The target is a DUF4177 domain-containing protein from a Chloroflexota bacterium.

Target sequence: MRWEYRAVPLWPRLGNDADAMNDTGDVTGLLNALGADGWELVAVEWLEEADAPGGRVLTGFMKRPAG

Starting nanobody, numbered sequentially along the chain: QVQLVESGGGLVQAGGSLRLSCAASGRTVSEFDAGWFRQAQGKEREFVATIYREGGRTYYTNSVKGRFTISRDDATNTVYLQMNSLKPEDTAIYYCAAASPVLDDDSDTFNYNIYWGQGTQVTVSS

This is the structural model for those sequences.
């Protein structure tokens, strides 16, 4: 079995406030949309990014079967 | 790079409707989160609505829920904001925005870039 991997920024996304990172409805909805396209969440990490609101991005490392 | 050009603004009576368009060029709008922000005179620019890259999920600020609808047409590379039941407090310059969080390349570097249109004026008379 071969796996395709993708790192997906979960938060902040366009329209998110840097102080409102706890809107779990947005992240859950995003994960469900990714799941509908076959992606499984493997790991979640905060990555530093100077240009992002708040200086960091919550990142989901996703996998799905490679075709 | 992506270029964004808004159109469809104007003067409308309270209770009326207006559809804003944001034509994208240079890149496909479905590669981005796309959204609308607005700025009323004397106020800071505020979030209105977004349509996210994944699954076309939408999110709205509370004051426009049920009245505004964001949509995306990949065939014309255009993002729309349908504004119904307009109120005088919706009066503002409306800006289209696109963000491409690119974590899919060979680097672990996250590039958070927001592209903005020029804005289109919406005026709602009482």
């Amino acid at each position: 079995m071969r796996w395709e991997y993708r790192a997906v920024p979960l938060w902040p996304r366009l329209g998110n406030d840097a102080d409102a990172m706890n809107d779990t409805g947005d992240v859950t909805g995003l994960l469900n949309a990714l799941g509908a396209d076959g992606w499984e969440l493997v790991a979640v990490e905060w990555l530093e990014e100077a240009d992002a609101p708040g200086g960091r991005v919550l990142t989901g490392f996703m996998k799905r079967p490679a075709g | 790079q992506v270029q964004l050009v808004e159109s469809g603004g104007g003067l409308v009576q309270a209770g009326g409707s207006l559809r804003l368009s944001c034509a994208a060029s240079g890149r496909t709008v479905s590669e981005f989160d796309a959204g609308w922000f607005r700025q009323a005179q004397g106020k800071e620019r505020e979030f209105v609505a977004t349509i996210y890259r994944e699954g076309g999920r939408t999110y709205y600020t509370n004051s426009v829920k049920g009245r505004f609808t964001i949509s995306r047409d990949d065939a014309t590379n255009t993002v729309y904001l349908q504004m119904n039941s307009l109120k005088p407090e919706d009066t503002a310059i409306y800006y289209c925005a696109a963000a491409s969080p690119v974590l899919d390349d060979d680097s672990d570097t996250f590039n958070y870039n927001i592209y903005w249109g020029q804005g289109t004026q919406v005026t709602v008379s009482s």

None of these binders has been made or assayed, and all structures and binding effects are computed predictions.

## Mutant 1

Two CDR3 mutations change aspartate 108 to glycine and phenylalanine 110 to tryptophan. Asp108 has no stable target contact, while Phe110 rests against target Pro9, Glu49 and Val57. Predicted binding surpasses that of the starting design, and both mutations are kept.

Trp110 retains those contacts, reaches target Ala7, Val8 and Thr59, hydrogen bonds to Thr59 and pairs its backbone with that of Glu48. Gly108 only grazes the target. Binder Leu103 and Thr109 gain contacts with target Leu47 and Glu48, respectively, while binder Tyr112 loses several. The larger ring plausibly covers the target's strands better, although neither mutation is tested alone.

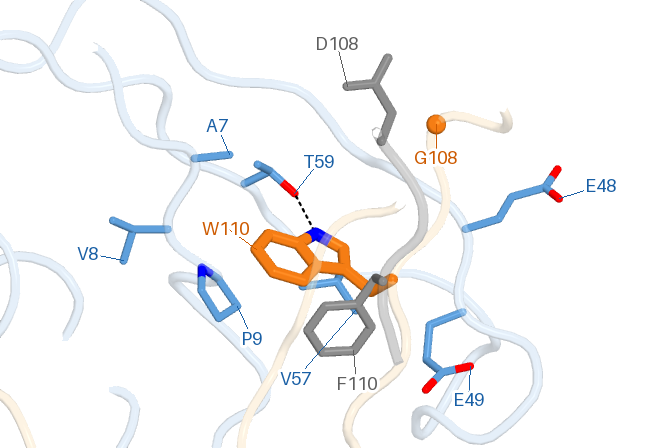
Phenylalanine 110 to tryptophan and aspartate 108 to glycine near target Pro9, Glu48 and Thr59, with old side chains gray, new ones orange and target residues blue. These views use one predicted model apiece and draw its polar contacts as dashes; some don't hold up in repeat predictions, and the text doesn't count them.

## Mutant 2

Alanine 34 changes to valine in CDR1, and leucine 103 to threonine in CDR3. Ala34 brushes target Leu14, and Leu103 lies against target Leu47 and Phe61. The pair ranks far below the best design so far in predicted binding and is discarded.

No reliable complex emerges. Threonine may weaken a hydrophobic contact, or valine may fit poorly beside target Leu14.

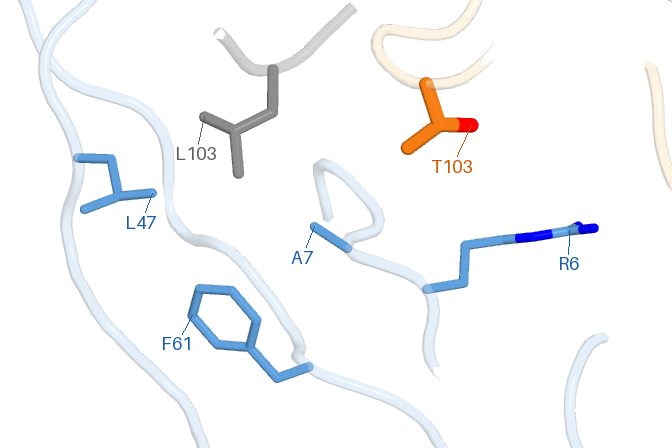
Leucine 103 to threonine, overlaid on the earlier pose, with target Leu47 and Phe61.

## Mutant 3

Aspartate 33 changes to proline in CDR1, and tyrosine 59 to isoleucine in CDR2. Asp33 forms a salt bridge with target Arg13 and touches Leu14, while Tyr59 contacts target Thr24. In silico, these mutations should sharply lower affinity, and neither is kept.

The binding mode is uncertain. Proline cannot form the salt bridge, a likely cost, though the change at 59 may also contribute.

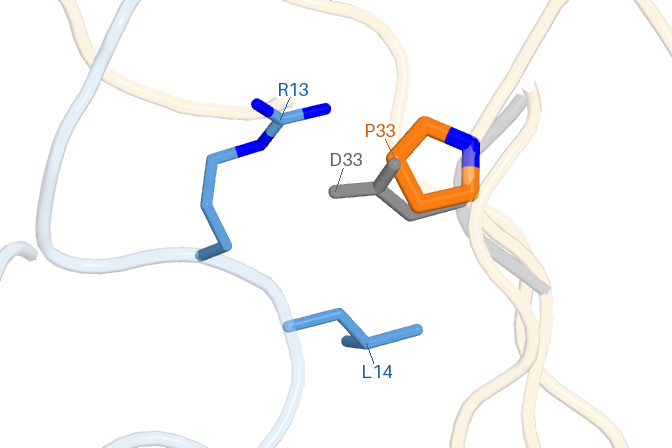
Aspartate 33 to proline, overlaid on the earlier pose, with target Arg13 and Leu14.

## Mutant 4

Tyrosine 52 changes to aspartate in CDR2, and alanine 97 to valine in CDR3. Tyr52 lies against target Arg13 and hydrogen bonds to the backbone of Leu14, which Ala97 just reaches. This mutant is expected to be much less able to bind and is set aside.

It has no dependable placement on the target. Aspartate complements arginine in charge but probably cannot replace the ring's surface and reach; valine's effect is not separable.

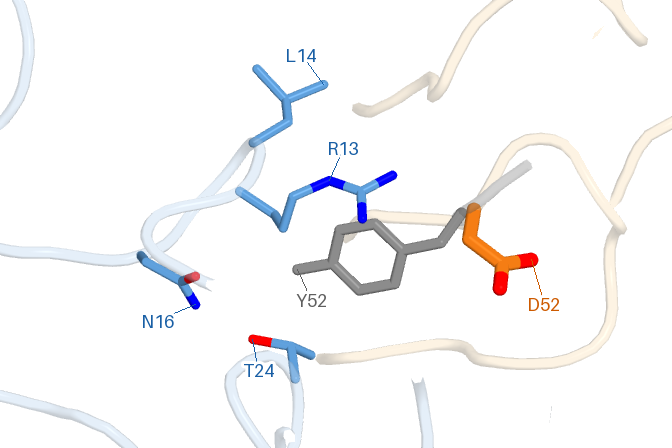
Tyrosine 52 to aspartate, overlaid on the earlier pose, with target Arg13 and Leu14.

## Mutant 5

Tyrosine 52, which engages target Arg13 and Leu14, changes to isoleucine, and arginine 57 to lysine. Arg57, also in CDR2, covers target helix residues Gly29 and Leu30, near the like charge of Arg13. The binder bearing both is predicted to greatly underperform the best design so far and is dropped.

Its contacts cannot be assigned. Isoleucine lacks the ring and hydroxyl, and lysine lacks the flat guanidinium group; either loss could matter.

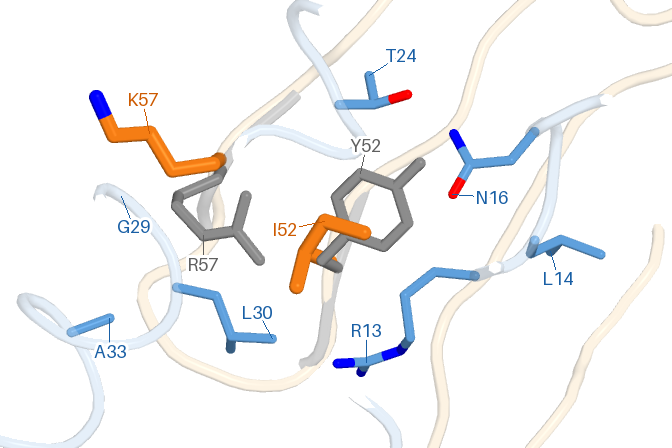
Tyrosine 52 to isoleucine and arginine 57 to lysine, overlaid on the earlier pose, with target Arg13, Leu14, Gly29 and Leu30.

## Mutant 6

Arginine 57, on target Gly29 and Leu30, again changes to lysine, now with tryptophan 110 to glutamate. Trp110 spans target Ala7 to Pro9, Val57 and Thr59. Modelled binding trails far behind that of the best design so far, and neither mutation is retained.

No convincing complex forms. Glutamate would put negative charge on a largely nonpolar patch beside target Glu48 and Glu49, a plausible penalty, although lysine may share responsibility.

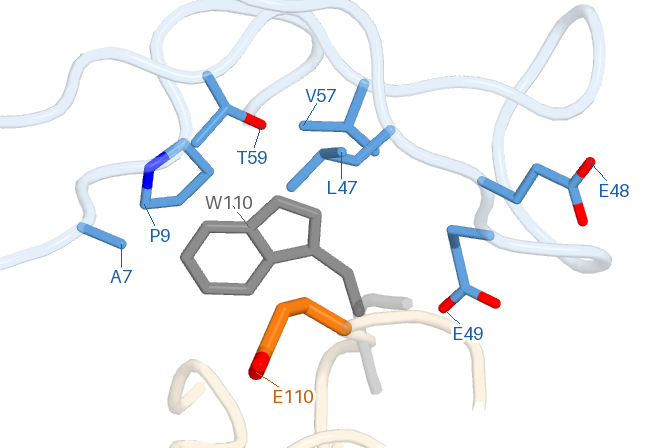
Tryptophan 110 to glutamate, overlaid on the earlier pose, with target Pro9, Glu48, Glu49 and Val57.

## Mutant 7

Tyrosine 52 alone changes to asparagine, replacing the ring that meets target Arg13 and bonds to the Leu14 backbone. Computed binding falls far short of the best design so far, and tyrosine stays.

This single mutation is enough to leave the pose unresolved. Asparagine can hydrogen bond, so tyrosine's length and aromatic face probably matter too.

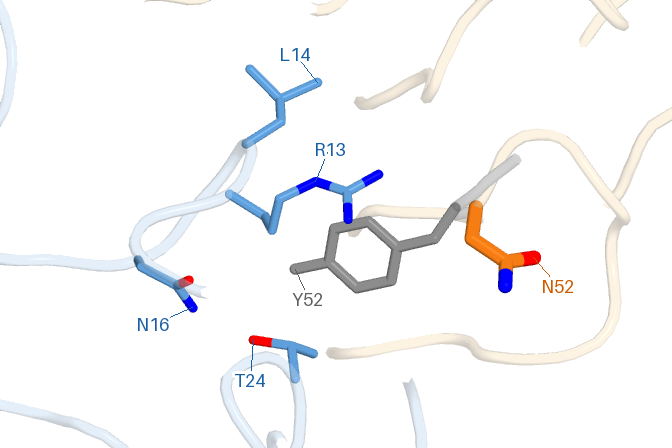
Tyrosine 52 to asparagine, overlaid on the earlier pose, with target Arg13 and Leu14.

## Mutant 8

Tyrosine 52, against target Arg13 and Leu14, changes to serine, and tyrosine 59, against target Thr24, to leucine. By calculation, the pair should greatly reduce affinity, and it is discarded.

The interface is undefined. Serine keeps a hydroxyl on a much shorter side chain, consistent with a need for the ring at 52. Leucine's contribution is unknown.

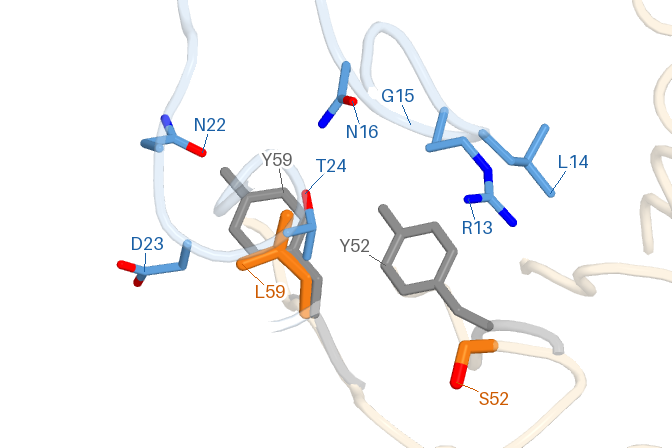
Tyrosine 52 to serine and tyrosine 59 to leucine, overlaid on the earlier pose, with target Arg13, Leu14 and Thr24.

## Mutant 9

Glutamate 54 changes to serine in CDR2, and threonine 109 to asparagine in CDR3. Glu54 forms a salt bridge with target Arg13 and contacts Leu30 and Leu34, while Thr109 touches target Glu48. The mutations are predicted to leave the binder far less able to bind, and both are dropped.

No trustworthy pose results. Serine lacks glutamate's charge and reach, a likely explanation, though its effect is not isolated.

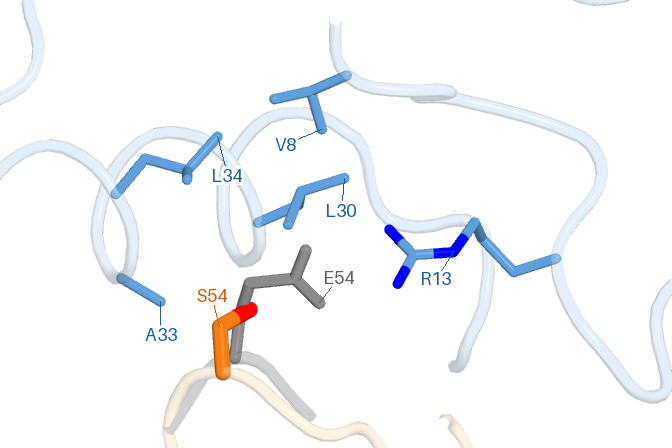
Glutamate 54 to serine, overlaid on the earlier pose, with target Arg13, Leu30 and Leu34.

## Mutant 10

Arginine 53 changes to proline in CDR2, where its positive charge sits close to target Arg13. The binder bearing proline is predicted to outperform the best design so far and replaces it.

Pro53 makes only marginal contact with target Arg13. However, binder Asp33 now packs against that arginine and hydrogen bonds to the target Leu14 backbone, and binder Tyr112 gains contact with target Glu49. Relief of charge repulsion is the likely cause, perhaps aided by a stiffer loop.

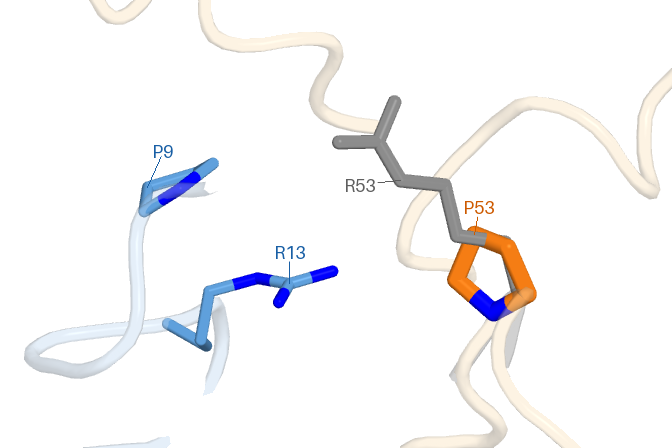
Arginine 53 to proline, with target Pro9 and Arg13.

## Mutant 11

Alanine 34, in light contact with target Leu14, changes to proline. Predicted binding trails that of the best design so far, and alanine stays.

Pro34 touches target Leu14 just as lightly, but neighboring Asp33 loses its packing against target Arg13. A bulkier, more constrained residue here may disturb how CDR1 presents that aspartate.

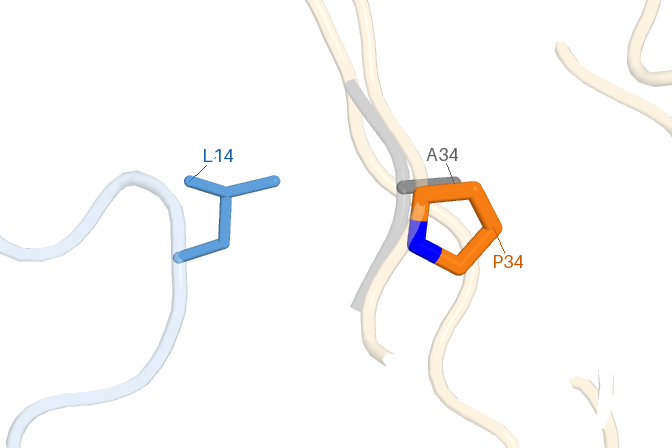
Alanine 34 to proline, with target Leu14.

## Mutant 12

Alanine 34 to proline is combined with alanine 99 to leucine in CDR3. Ala34 skims target Leu14, and Ala99 presses against it. In modelled binding, the pair stands far below the best design so far and is not kept.

Unlike the mutant with Pro34 alone, this one has no credible pose. Leu99 therefore appears to add a penalty, probably by crowding target Leu14.

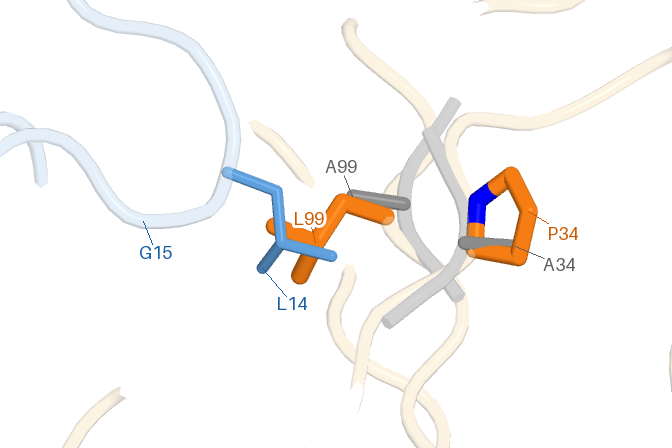
Alanine 99 to leucine and alanine 34 to proline, overlaid on the earlier pose, with target Leu14 and Gly15.

## Mutant 13

Aspartate 106, a CDR3 residue without lasting target contact, changes to glutamate. In silico, this should leave affinity about the same, and it is not adopted.

Glu106 also stays clear of the target, so a longer side chain of the same charge presumably has little to influence.

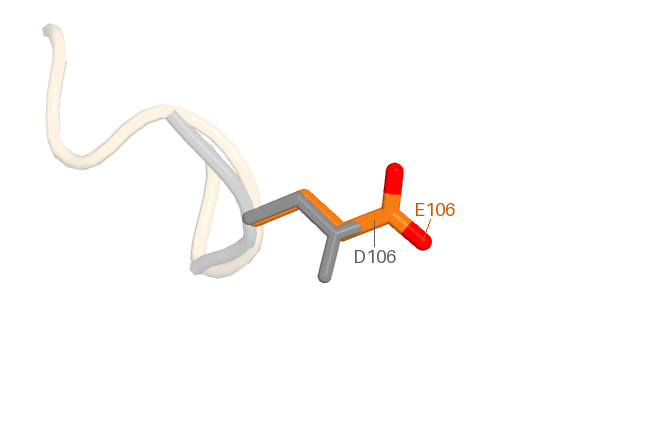
Aspartate 106 to glutamate, with no target residue close enough to draw.

## Mutant 14

Proline 101 changes to leucine and tyrosine 112 to arginine, both in CDR3. Pro101 contacts target Pro9, and Tyr112 contacts target Glu49. The mutant is expected to be better able to bind and becomes the best design so far.

Leu101 keeps the contact with target Pro9. Arg112 still lies against target Glu49, and adds a salt bridge to it and a hydrogen bond to the target Pro12 backbone. These bonds plausibly explain the gain, although leucine may contribute.

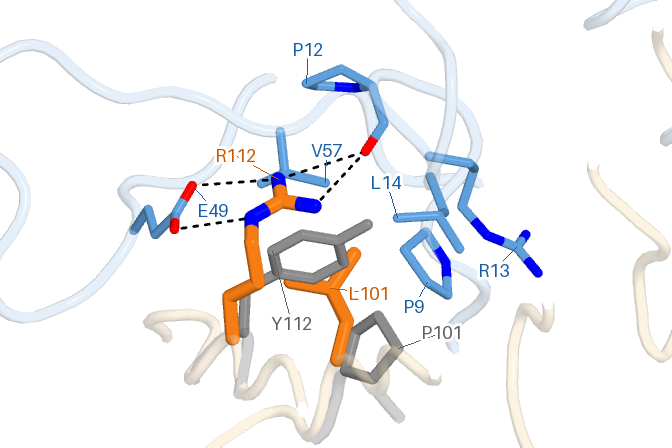
Tyrosine 112 to arginine and proline 101 to leucine, with target Pro9, Pro12 and Glu49.

## Mutant 15

Glycine 108, which grazes target Leu47 and Glu48, changes to serine. The binder bearing serine is predicted to perform like the best design so far, and glycine stays.

Ser108 makes the same faint contacts, suggesting that glycine's flexibility is not essential here.

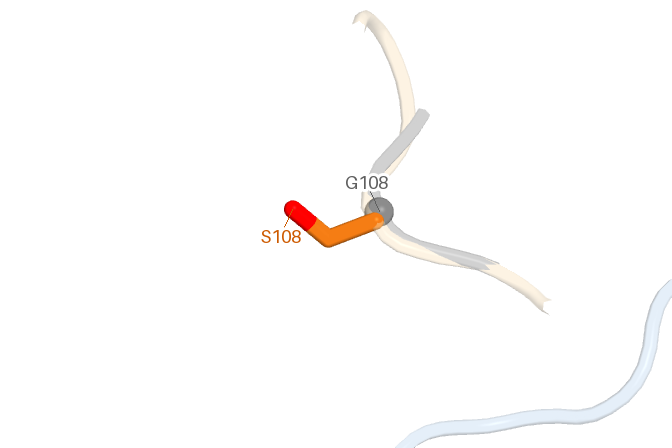
Glycine 108 to serine, with no target residue near enough to show.

## Mutant 16

Alanine 97 changes to lysine and asparagine 111 to threonine, both in CDR3. The original residues lightly touch target Leu14 and Ala50, respectively. Computed binding resembles that of the best design so far, and neither mutation is carried forward.

Lys97 packs against target Leu14, while Thr111 remains peripheral. The contacts do not explain why the extra packing brings no gain.

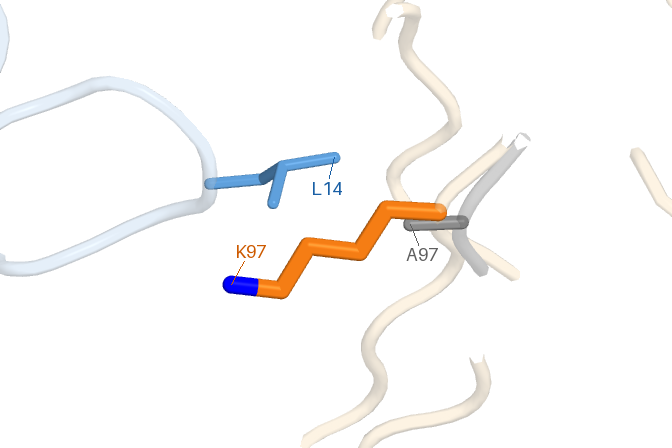
Alanine 97 to lysine, with target Leu14.

## Final design

The best design overall is mutant 14, which carries Pro53, Leu101, Gly108, Trp110 and Arg112. Its interface is modelled with confidence, and its predicted binding is far better than that of the starting design.

Final sequence: QVQLVESGGGLVQAGGSLRLSCAASGRTVSEFDAGWFRQAQGKEREFVATIYPEGGRTYYTNSVKGRFTISRDDATNTVYLQMNSLKPEDTAIYYCAAASLVLDDDSGTWNRNIYWGQGTQVTVSS

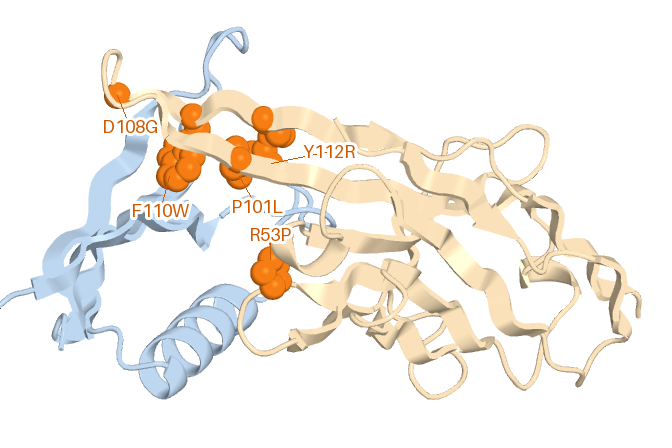
The whole final complex, with the target pale blue, the binder pale orange and side chains that differ from the start as orange spheres.

## What the predictions favor

At the target's Arg13–Leu14 loop, the predictions favor acidic binder residues at 33 and 54, tyrosine at 52, and proline over arginine at 53. Binder Phe37 and a small Ala99 accommodate target Leu14, while binder Phe47 meets Gly15. Binder Arg57 covers the target helix and, in the final model, forms a salt bridge with Asp26.

On the target's strands, the favored arrangement is a large aromatic at binder position 110, a nonpolar residue at 101 against Pro9, and arginine at 112 to pair with Glu49. Binder positions 106 and 108 tolerate the modest changes tried.

The predictions argue against replacing binder Tyr52, restoring the positive charge at 53, or placing proline at 34. Bulk at 99 also appears costly. Acid at 110 and the mutations tried at 33, 54, 57, 59, 103 and 109 warrant caution, though each is assessed only alongside another mutation.